Design review of a minibinder against a betaproteobacterial thioesterase

The target was a thioesterase from Betaproteobacteria. Its site centered on a beta strand with backbone available for pairing, bordered by a helix, the N-terminal segment and neighboring strands.

Target sequence: MPRLKLNMPDGVDFQTRLTVRVTDLNYGGHLGNQALLGLLHEARLQFLRALGFDELGTADRPGLIQADAQVAFRSEAFAGDDLTIKLTACDVERTHFDLYYEVRTDERLVAQAKTNLAFFDYSKRKTTAVPDAFLAALDLQRMKK

Starting design, an 81-residue minibinder: MNYTAEEQAILDRARARAAERLAELGLEHMEENMSFSYDAQSRNLFAIYDNGDMLLLQFNLFEDISLEDIVDKIIEIFAEA

This is the structural model for those sequences.
């Protein structure tokens, strides 16, 4: 297959480390597709919480929904591998933005991904505007480098 | 894993549209390397293309976008990969 057409952005807005567990392995003995998606989800939740947001929303802030995703699996990972997951937000529109993921174990690239995240009111099941609070928190997060 | 009737209906529609779109593009050979799954609770449609390298796509059906339009976009992305 040709290379995925993900133009990985410069910079890193957030990173975290997650260890591959034996329960993350597929029958072939390496990190399974669904388990990788779960690790990306965990990293995204940590990022959002660092900015003061939850995916289900809070009393005064909307939630988010993942409108779409693309995941390119670059190499296998195994139980006990420490994954560094670097996240970068970009392409902020009125209701949504892209979040890019680079997953490495040591220097080896495991996966690259992009998710489109829309701010979302789950009670009304409709998108909402990207809050000014999110933009301000993202700016502050970027200054901490 | 057993799909519910709702999930199976969505998957049948997605597979039918994918086969139709691939035939329109002359890319029927790609079908054997594709798989779809759908989770009704999250309303996520997943598609995988795996010919030795793997690309996974996910789309949430939260808007009034037709399933067939989403499948067309999936096929477009796989054809360009």
């Amino acid at each position: 297959m040709p290379r995925l057409k993900l133009n990985m952005p410069d910079g890193v807005d957030f990173q975290t480390r997650l260890t591959v567990r034996v329960t993350d392995l597929n029958y072939g003995g390496h990190l399974g597709n669904q388990a990788l998606l779960g690790l990306l989800h965990e990293a995204r939740l940590q990022f959002l919480r660092a900015l003061g947001f939850d995916e289900l929303g809070t009393a005064d802030r909307p939630g988010l929904i993942q409108a779409d995703a693309q995941v390119a699996f670059r190499s296998e990972a195994f139980a006990g591998d420490d994954l560094t997951i670097k996240l970068t937000a970009c392409d902020v529109e009125r209701t949504h933005f892209d979040l890019y993921y680079e997953v490495r174990t040591d220097e080896r690239l495991v996966a690259q991904a992009k998710t489109n995240l829309a701010f979302f009111d789950y009670s009304k099941r409709k998108t909402t505007a990207v809050p000014d609070a999110f933009l301000a928190a993202l700016d502050l997060q970027r200054m901490k480098k | 894993m057993n799909y519910t009737a709702e999930e199976q209906a969505i998957l049948d529609r997605a597979r039918a549209r994918a086969a139709e779109r691939l035939a329109e593009l002359g890319l029927e050979h790609m079908e054997e390397n594709m798989s779809f799954s759908y989770d009704a609770q999250s309303r996520n449609l997943f598609a995988i293309y795996d010919n030795g390298d793997m690309l996974l796509l996910q789309f949430n059906l939260f808007e009034d976008i037709s399933l067939e339009d989403i499948v067309d976009k999936i096929i477009e992305i796989f054809a360009e990969a």

In the starting design, the binder's third strand ran along the site, with Met54, Leu56, Gln58 and Asn60 forming backbone hydrogen bonds to target Phe73, Val71, Ala69 and Ala67, respectively. In the following loop, binder Phe62 rested against target Ile65, Ala67, Phe120 and Thr127.

All structures and effects on binding were computed, not measured. Each step introduced mutations into the working design, meaning the best binder up to that point.

Step 1. Methionine 54 to arginine, leucine 55 to tyrosine and glutamate 80 to lysine together increased predicted affinity. On the third strand, Arg54 kept its backbone pairing and packing with target Phe73, and a hydrogen bond replaced the packing against target Asn33. Tyr55 lay against target Ala72, where leucine had met target Leu4. Lys80, in the third helix, came just within reach of target Pro2 and Leu4. The polar contact may have helped, but no mutation was tested alone. All three were carried forward.

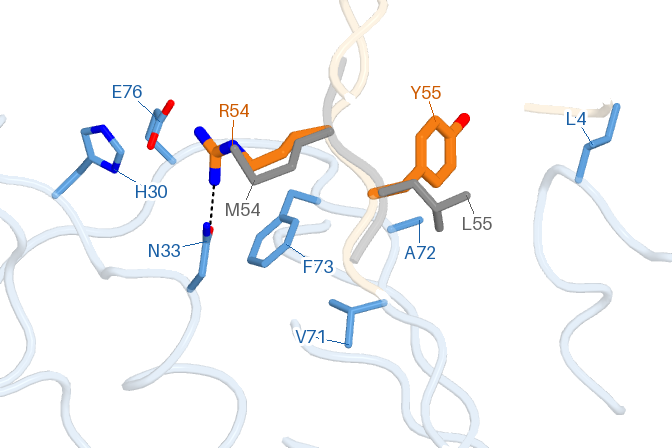
Methionine 54 to arginine and leucine 55 to tyrosine near target Leu4, Asn33, Ala72 and Phe73, with old side chains gray, new ones orange and target residues blue. In every panel, a dashed line is a polar contact in that particular model; the text goes by what most predictions agree on, which may be fewer bonds.

Step 2. Isoleucine 48 to tyrosine with aspartate 53 to glutamate was favored by the calculation. Position 48, on the second strand, only grazed target Asn33 before and after. In the adjoining loop, Asp53 had lacked a stable partner, whereas Glu53 formed salt bridges with target Arg3 and Arg74. Its extra methylene plausibly brought the carboxylate within reach of these basic residues. Binder Leu56 lost some packing against target Val71. Both mutations joined the working design.

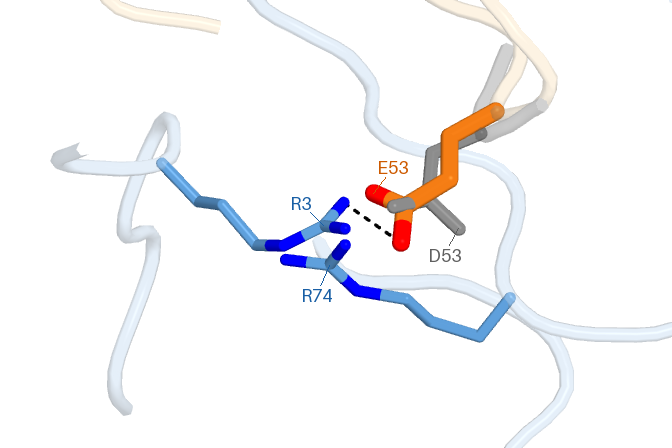
Aspartate 53 to glutamate, with target Arg3 and Arg74.

Step 3. Leucine 56 to valine and phenylalanine 59 to arginine, both on the third strand, decreased predicted affinity sharply. The shorter Val56 kept target Phe73 but met target Asn33 instead of Leu37. Arg59 added a salt bridge to target Asp68, while the bridge that binder Arg54 had by now formed with target Glu76 disappeared. The new charge pair apparently could not offset these losses.

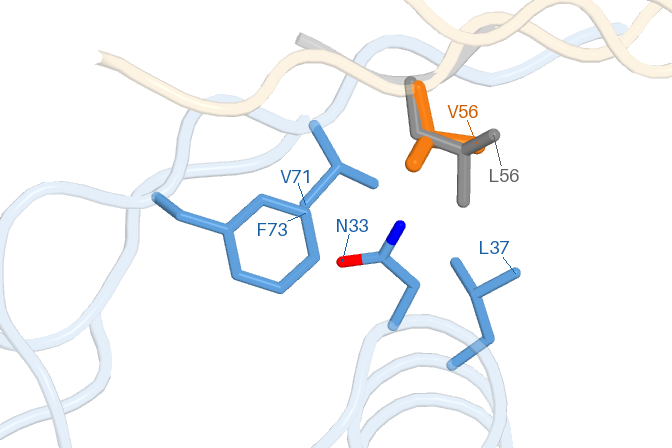
Leucine 56 to valine, with target Asn33, Leu37, Val71 and Phe73.

Step 4. Tyrosine 55 to methionine, leucine 57 to lysine and lysine 80 to glycine were strongly disfavored. The binder could not be placed reliably, so its new contacts were unknown. Previously, Tyr55 had covered target Leu4 and Ala72, and Leu57 had lain against target Gln70. Disturbing that face of the strand, or loosening the third helix with glycine, could have contributed.

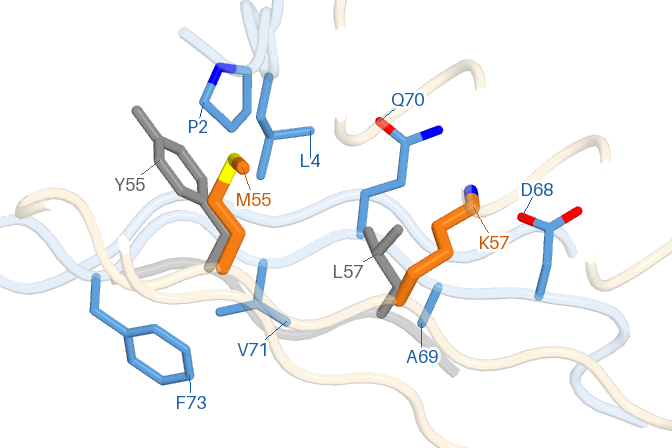
Tyrosine 55 to methionine and leucine 57 to lysine, near target Pro2, Leu4 and Gln70.

Step 5. With arginine 54 to isoleucine and leucine 56 to histidine, predicted affinity fell steeply. Ile54 preserved the contacts with target Phe73, but its hydrocarbon side chain could not bond to target Asn33 or Glu76. His56 still touched target Leu37 and Phe73 and added packing with Val71, though a polar ring may have been a poor match for that nonpolar patch.

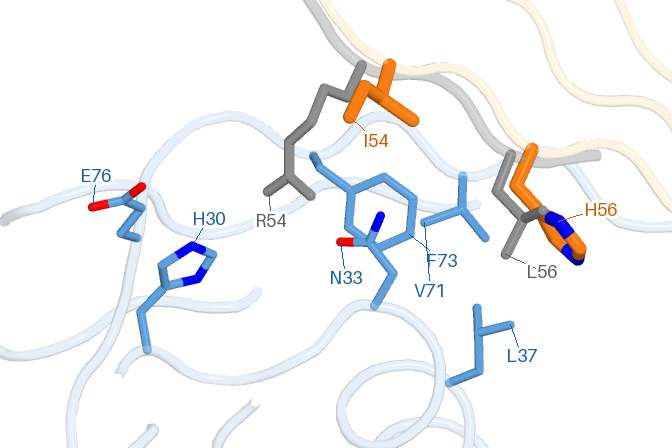
Arginine 54 to isoleucine and leucine 56 to histidine, near target Asn33, Leu37, Phe73 and Glu76.

Step 6. Arginine 54 to glutamate, tyrosine 55 to leucine and lysine 80 to glutamate were disfavored by the calculation. Leu55 retained tyrosine's partners, target Leu4 and Ala72, and position 80 stayed peripheral. The clearest difference was at Glu54, which lost the hydrogen bond to target Asn33 and the salt bridge to target Glu76, suggesting that a positive side chain suited this position better.

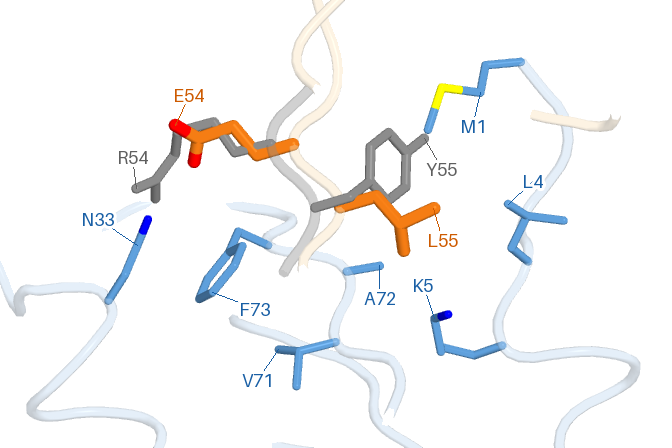
Arginine 54 to glutamate and tyrosine 55 to leucine, near target Leu4, Asn33, Ala72 and Phe73.

Step 7. Arginine 54 to phenylalanine plus glutamine 58 to phenylalanine brought a large decrease in predicted affinity. Binder Gln58 had hydrogen-bonded to both the side chain and backbone of target Gln66. Phenylalanine could replace neither those bonds nor the polar contacts of binder Arg54, but the modelled complex was too uncertain to confirm this explanation.

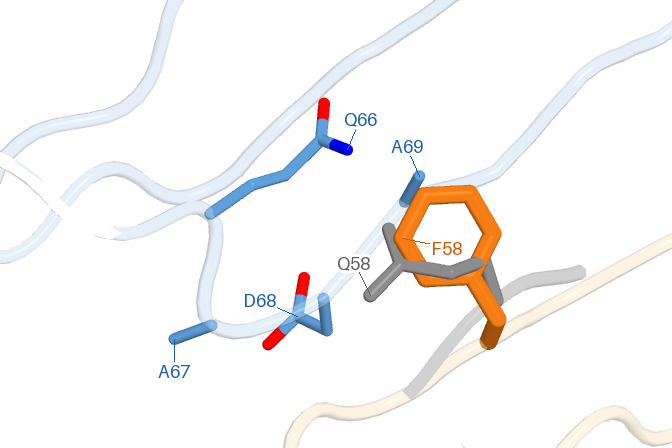
Glutamine 58 to phenylalanine, with target Gln66, Ala67, Asp68 and Ala69.

Step 8. Tyrosine 55 to leucine and glutamine 58 to arginine were heavily disfavored. Leu55 kept target Leu4 but lost Ala72. Arg58 still hydrogen-bonded to target Gln66, yet gave up the bond to its backbone and the packing against it and target Asp68. It also brought a positive charge close to target Arg44, a likely source of repulsion.

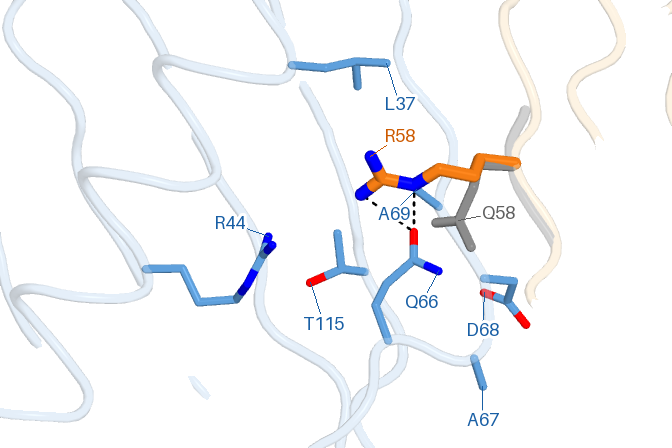
Glutamine 58 to arginine, near target Arg44, Gln66 and Asp68.

Step 9. Phenylalanine 46 to aspartate, glutamine 58 to aspartate and glutamate 63 to threonine greatly lowered predicted affinity. On the second strand, Phe46 had leaned on target Leu37, whereas Asp46 only brushed target Gln34. The shorter Asp58 reached the side chain of target Gln66 but no longer its backbone. Thr63 had no lasting contact, and neighboring binder Phe62 lost target Ala67, Phe120 and Thr127. Reduced nonpolar packing at both places probably contributed.

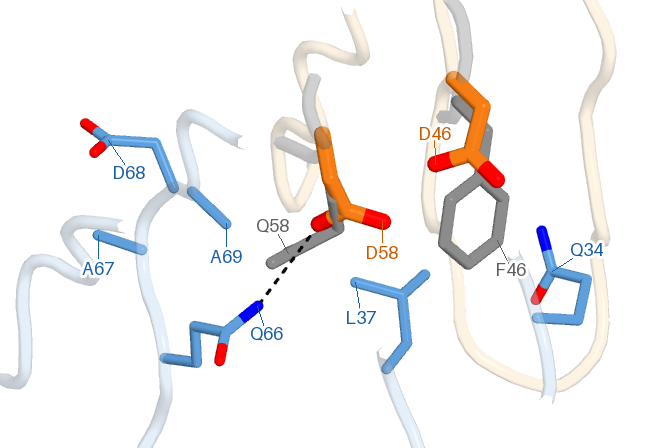
Phenylalanine 46 to aspartate and glutamine 58 to aspartate, near target Gln34, Leu37 and Gln66.

Step 10. Tyrosine 48 to glutamate, leucine 56 to serine and glutamine 58 to asparagine were strongly disfavored, and no dependable bound arrangement emerged. Serine offered little to cover target Leu37 and Phe73, and asparagine had less reach toward target Gln66, although these remained chemical inferences without new contacts to support them.

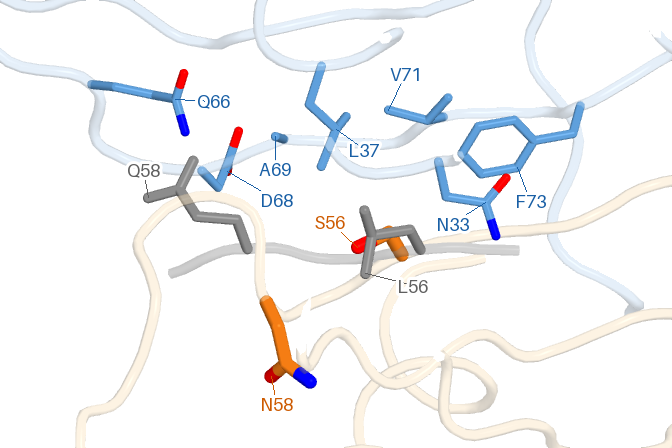
Leucine 56 to serine and glutamine 58 to asparagine, near target Leu37, Gln66 and Phe73.

Step 11. After glutamate 53 to aspartate and phenylalanine 62 to alanine, predicted affinity decreased. Asp53 bridged to target Arg3 but not Arg74, consistent with its shorter reach. Ala62 lost all of the ring's contacts with target Ile65, Ala67, Phe120 and Thr127, and binder Gln58 loosened its hold on target Gln66 and Asp68. Either loop mutation could have accounted for the decline.

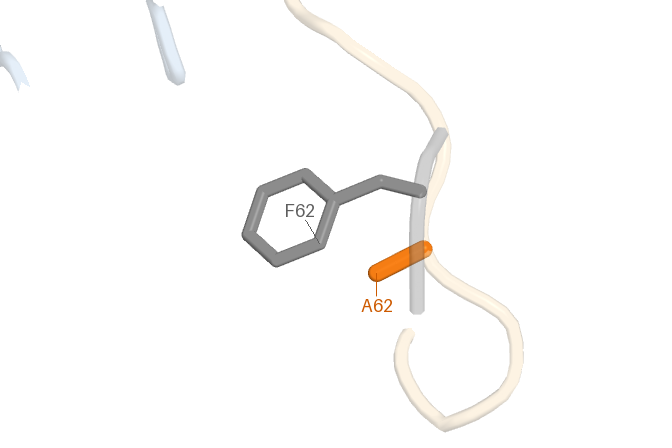
Phenylalanine 62 to alanine, with the old binder laid onto the new pose and no target residue near enough to draw.

Step 12. Phenylalanine 46 to arginine with alanine 81 to threonine caused a large drop in predicted affinity. Arg46 still met target Leu37, now setting a charged residue against a nonpolar one, and the terminal Thr81 settled against target Leu4. Elsewhere, binder Leu56 gained packing with target Val71, but Arg54 lost its bridge to target Glu76 and Gln58 its hydrogen bonds to target Gln66. The cost may therefore have been partly indirect.

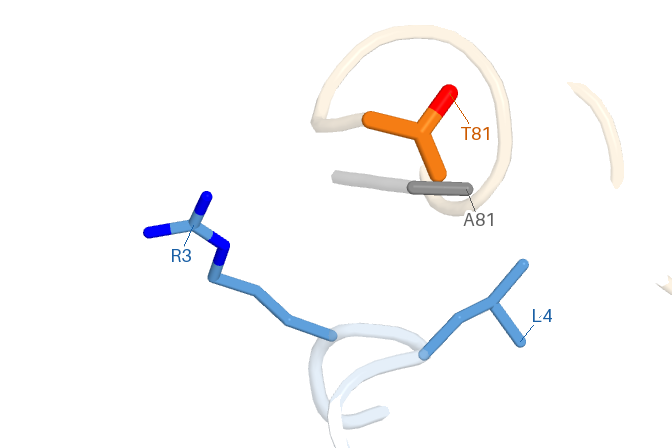
Alanine 81 to threonine, with target Arg3 and Leu4.

Step 13. Glutamine 58 to histidine and asparagine 60 to lysine were disfavored by a wide margin. Strand pairing survived, but His58 lost the bond to the backbone of target Gln66 and the contact with target Asp68. Lys60 kept target Ile65 while giving up packing against Ala67, and binder Phe62 left target Phe120 and Thr127. The larger side chains may have unsettled the end of the strand and its loop.

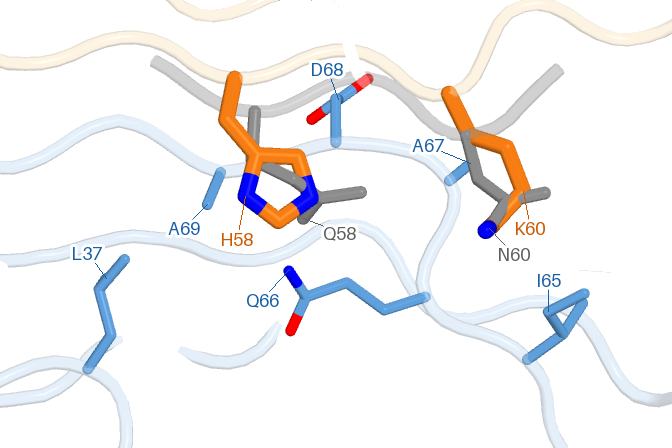
Glutamine 58 to histidine and asparagine 60 to lysine, near target Ile65, Gln66, Ala67 and Asp68.

Step 14. Tyrosine 55 to leucine, leucine 56 to tryptophan and glutamine 58 to valine decreased predicted affinity greatly. Leu55 kept the same partners, and Trp56 spread onto target Asn33 and Gln34. Val58, however, could not hydrogen-bond to target Gln66. Binder Arg54 also lost target Glu76, and binder Asn60 its packing with target Ile65 and Ala67. Added bulk seemed a poor exchange for those interactions.

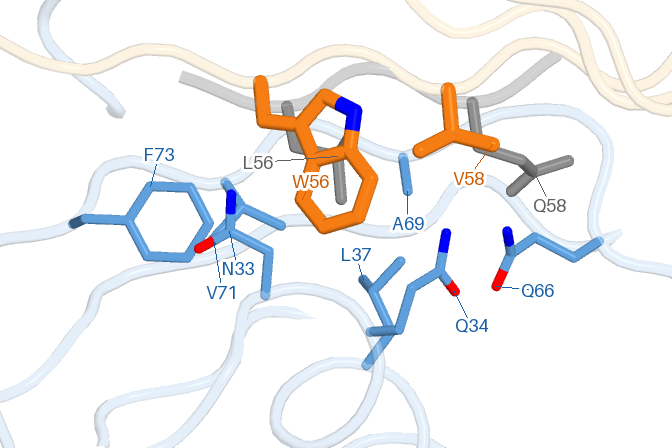
Leucine 56 to tryptophan and glutamine 58 to valine, near target Asn33, Gln34, Leu37 and Gln66.

Step 15. Glutamate 63 to methionine and aspartate 64 to phenylalanine were favored by the calculation. These acidic loop residues had offered only a glancing contact between Glu63 and target Thr127. Met63 now lay against target Ile65 and Ala67, and Phe64 against target Ala67 and Asp68. In exchange, binder Asn60 and Phe62 gave up target Ile65, and Gln58 lost its bond to the backbone of target Gln66. New nonpolar packing, perhaps with less negative charge near target Asp68, apparently outweighed the losses. Both mutations entered the working design.

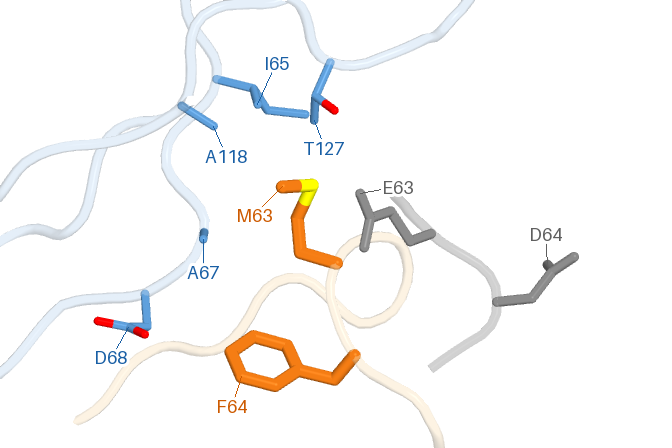
Glutamate 63 to methionine and aspartate 64 to phenylalanine, near target Ile65, Ala67, Asp68 and Thr127.

Step 16. With phenylalanine 46 to tyrosine, phenylalanine 59 to isoleucine and asparagine 60 to leucine, predicted affinity decreased sharply. Position 46 was marginal before and after, while Ile59 only skimmed target Asp68, which the ring had covered. Leu60 gained target Ile65 as binder Met63 lost it, suggesting competition for the same surface. Binder Phe62 also left target Phe120, and Gln58 lost packing with target Ala69.

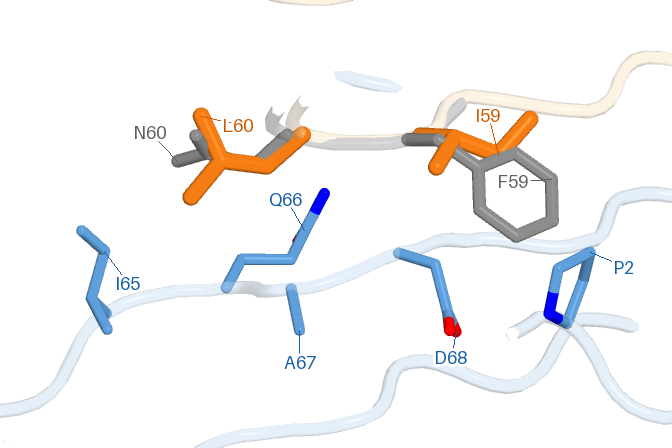
Phenylalanine 59 to isoleucine and asparagine 60 to leucine, near target Ile65, Ala67 and Asp68.

Step 17. Methionine 1 to histidine and serine 37 to aspartate left predicted affinity essentially unchanged. Neither position, at the N-terminus and on the first strand, engaged the target steadily in either form. Binder Leu56 gained target Asn33 while Phe64 lost target Asp68, with no evident net effect. The mutations were not kept.

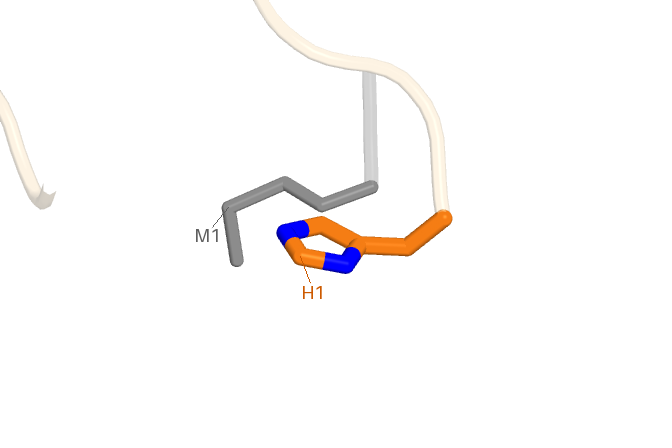
Methionine 1 to histidine, with no target residue near enough to draw.

Step 18. Tyrosine 55 to isoleucine, phenylalanine 59 to alanine and phenylalanine 62 to glutamine were strongly disfavored. Ile55 lost target Ala72, Ala59 scarcely reached target Asp68, and Gln62 traded packing against target Phe120 for a hydrogen bond to target Arg125. Binder Phe64 also withdrew from target Ala67 and Asp68, and binder Ile77 from target Leu4. Removing the aromatic rings together appeared to loosen packing along the interface.

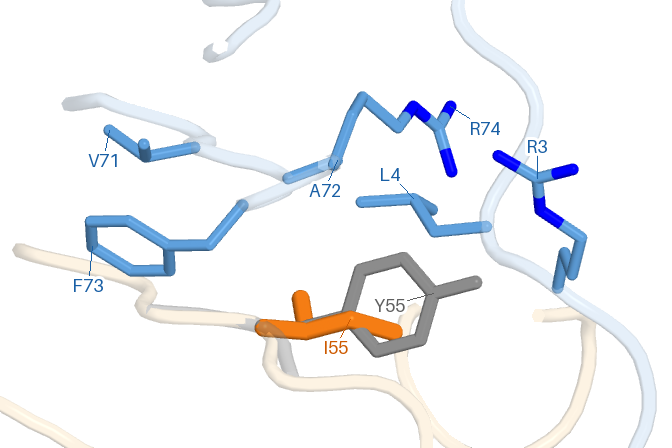
Tyrosine 55 to isoleucine, near target Leu4, Ala72 and Phe73.

Step 19. Isoleucine 10 to valine with histidine 29 to tyrosine was about neutral in the calculation. These positions, in the first and second helices, had no persistent target contact before or after. Binder Phe62 picked up packing against target Arg125 without clear benefit, and the working design stayed as it was.

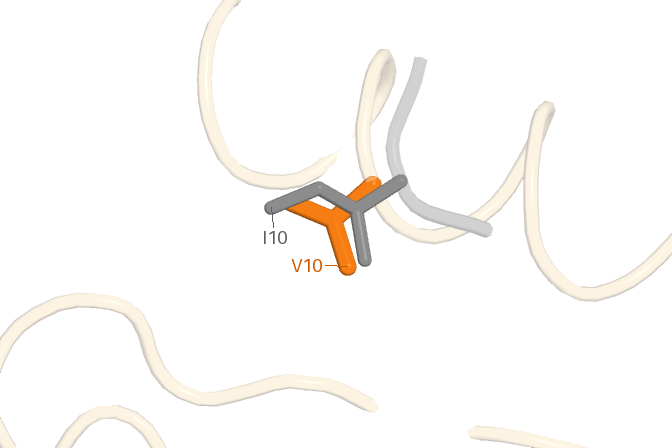
Isoleucine 10 to valine, with no target residue close enough to show.

The best design overall came from step 15 and was strongly favored over the start, with a confidently predicted interface. It carried Tyr48, Glu53, Arg54, Tyr55, Met63, Phe64 and Lys80 from steps 1, 2 and 15.

Final sequence: MNYTAEEQAILDRARARAAERLAELGLEHMEENMSFSYDAQSRNLFAYYDNGERYLLQFNLFMFISLEDIVDKIIEIFAKA

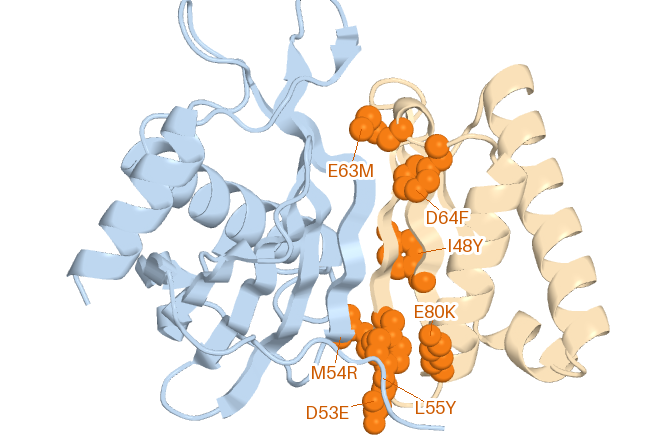
The final complex, with the target pale blue, the binder pale orange and side chains that differ from the start as orange spheres.

The predictions favored a binder that paired its backbone with the target strand through positions 54, 56, 58 and 60 and matched each side chain to its surroundings. Because mutations always came in groups, individual preferences remained inferences. At one end, these were a long acidic residue at 53 for target Arg3 and Arg74, and arginine at 54 for target Asn33 and Glu76. Along the strand, the favored pattern set Tyr55 against target Leu4 and Ala72, a medium nonpolar Leu56 against target Leu37 and Phe73, Leu57 against target Gln70, and Phe59 against target Asp68. Neutral amides suited the remaining strand positions, with Gln58 facing target Gln66 and Asn60 facing target Ala67. Beyond them, large nonpolar residues at 62 to 64 covered target Ile65, Ala67 and Phe120.

Every combination that replaced binder Arg54, Leu56 or Gln58 was disfavored, even when backbone pairing survived. The predictions also argued against a positive charge at 58 near target Arg44, charged residues at 46, larger side chains at 60, and loss of the rings at 55, 59 and 62. Mutations away from the interface offered no computed gain.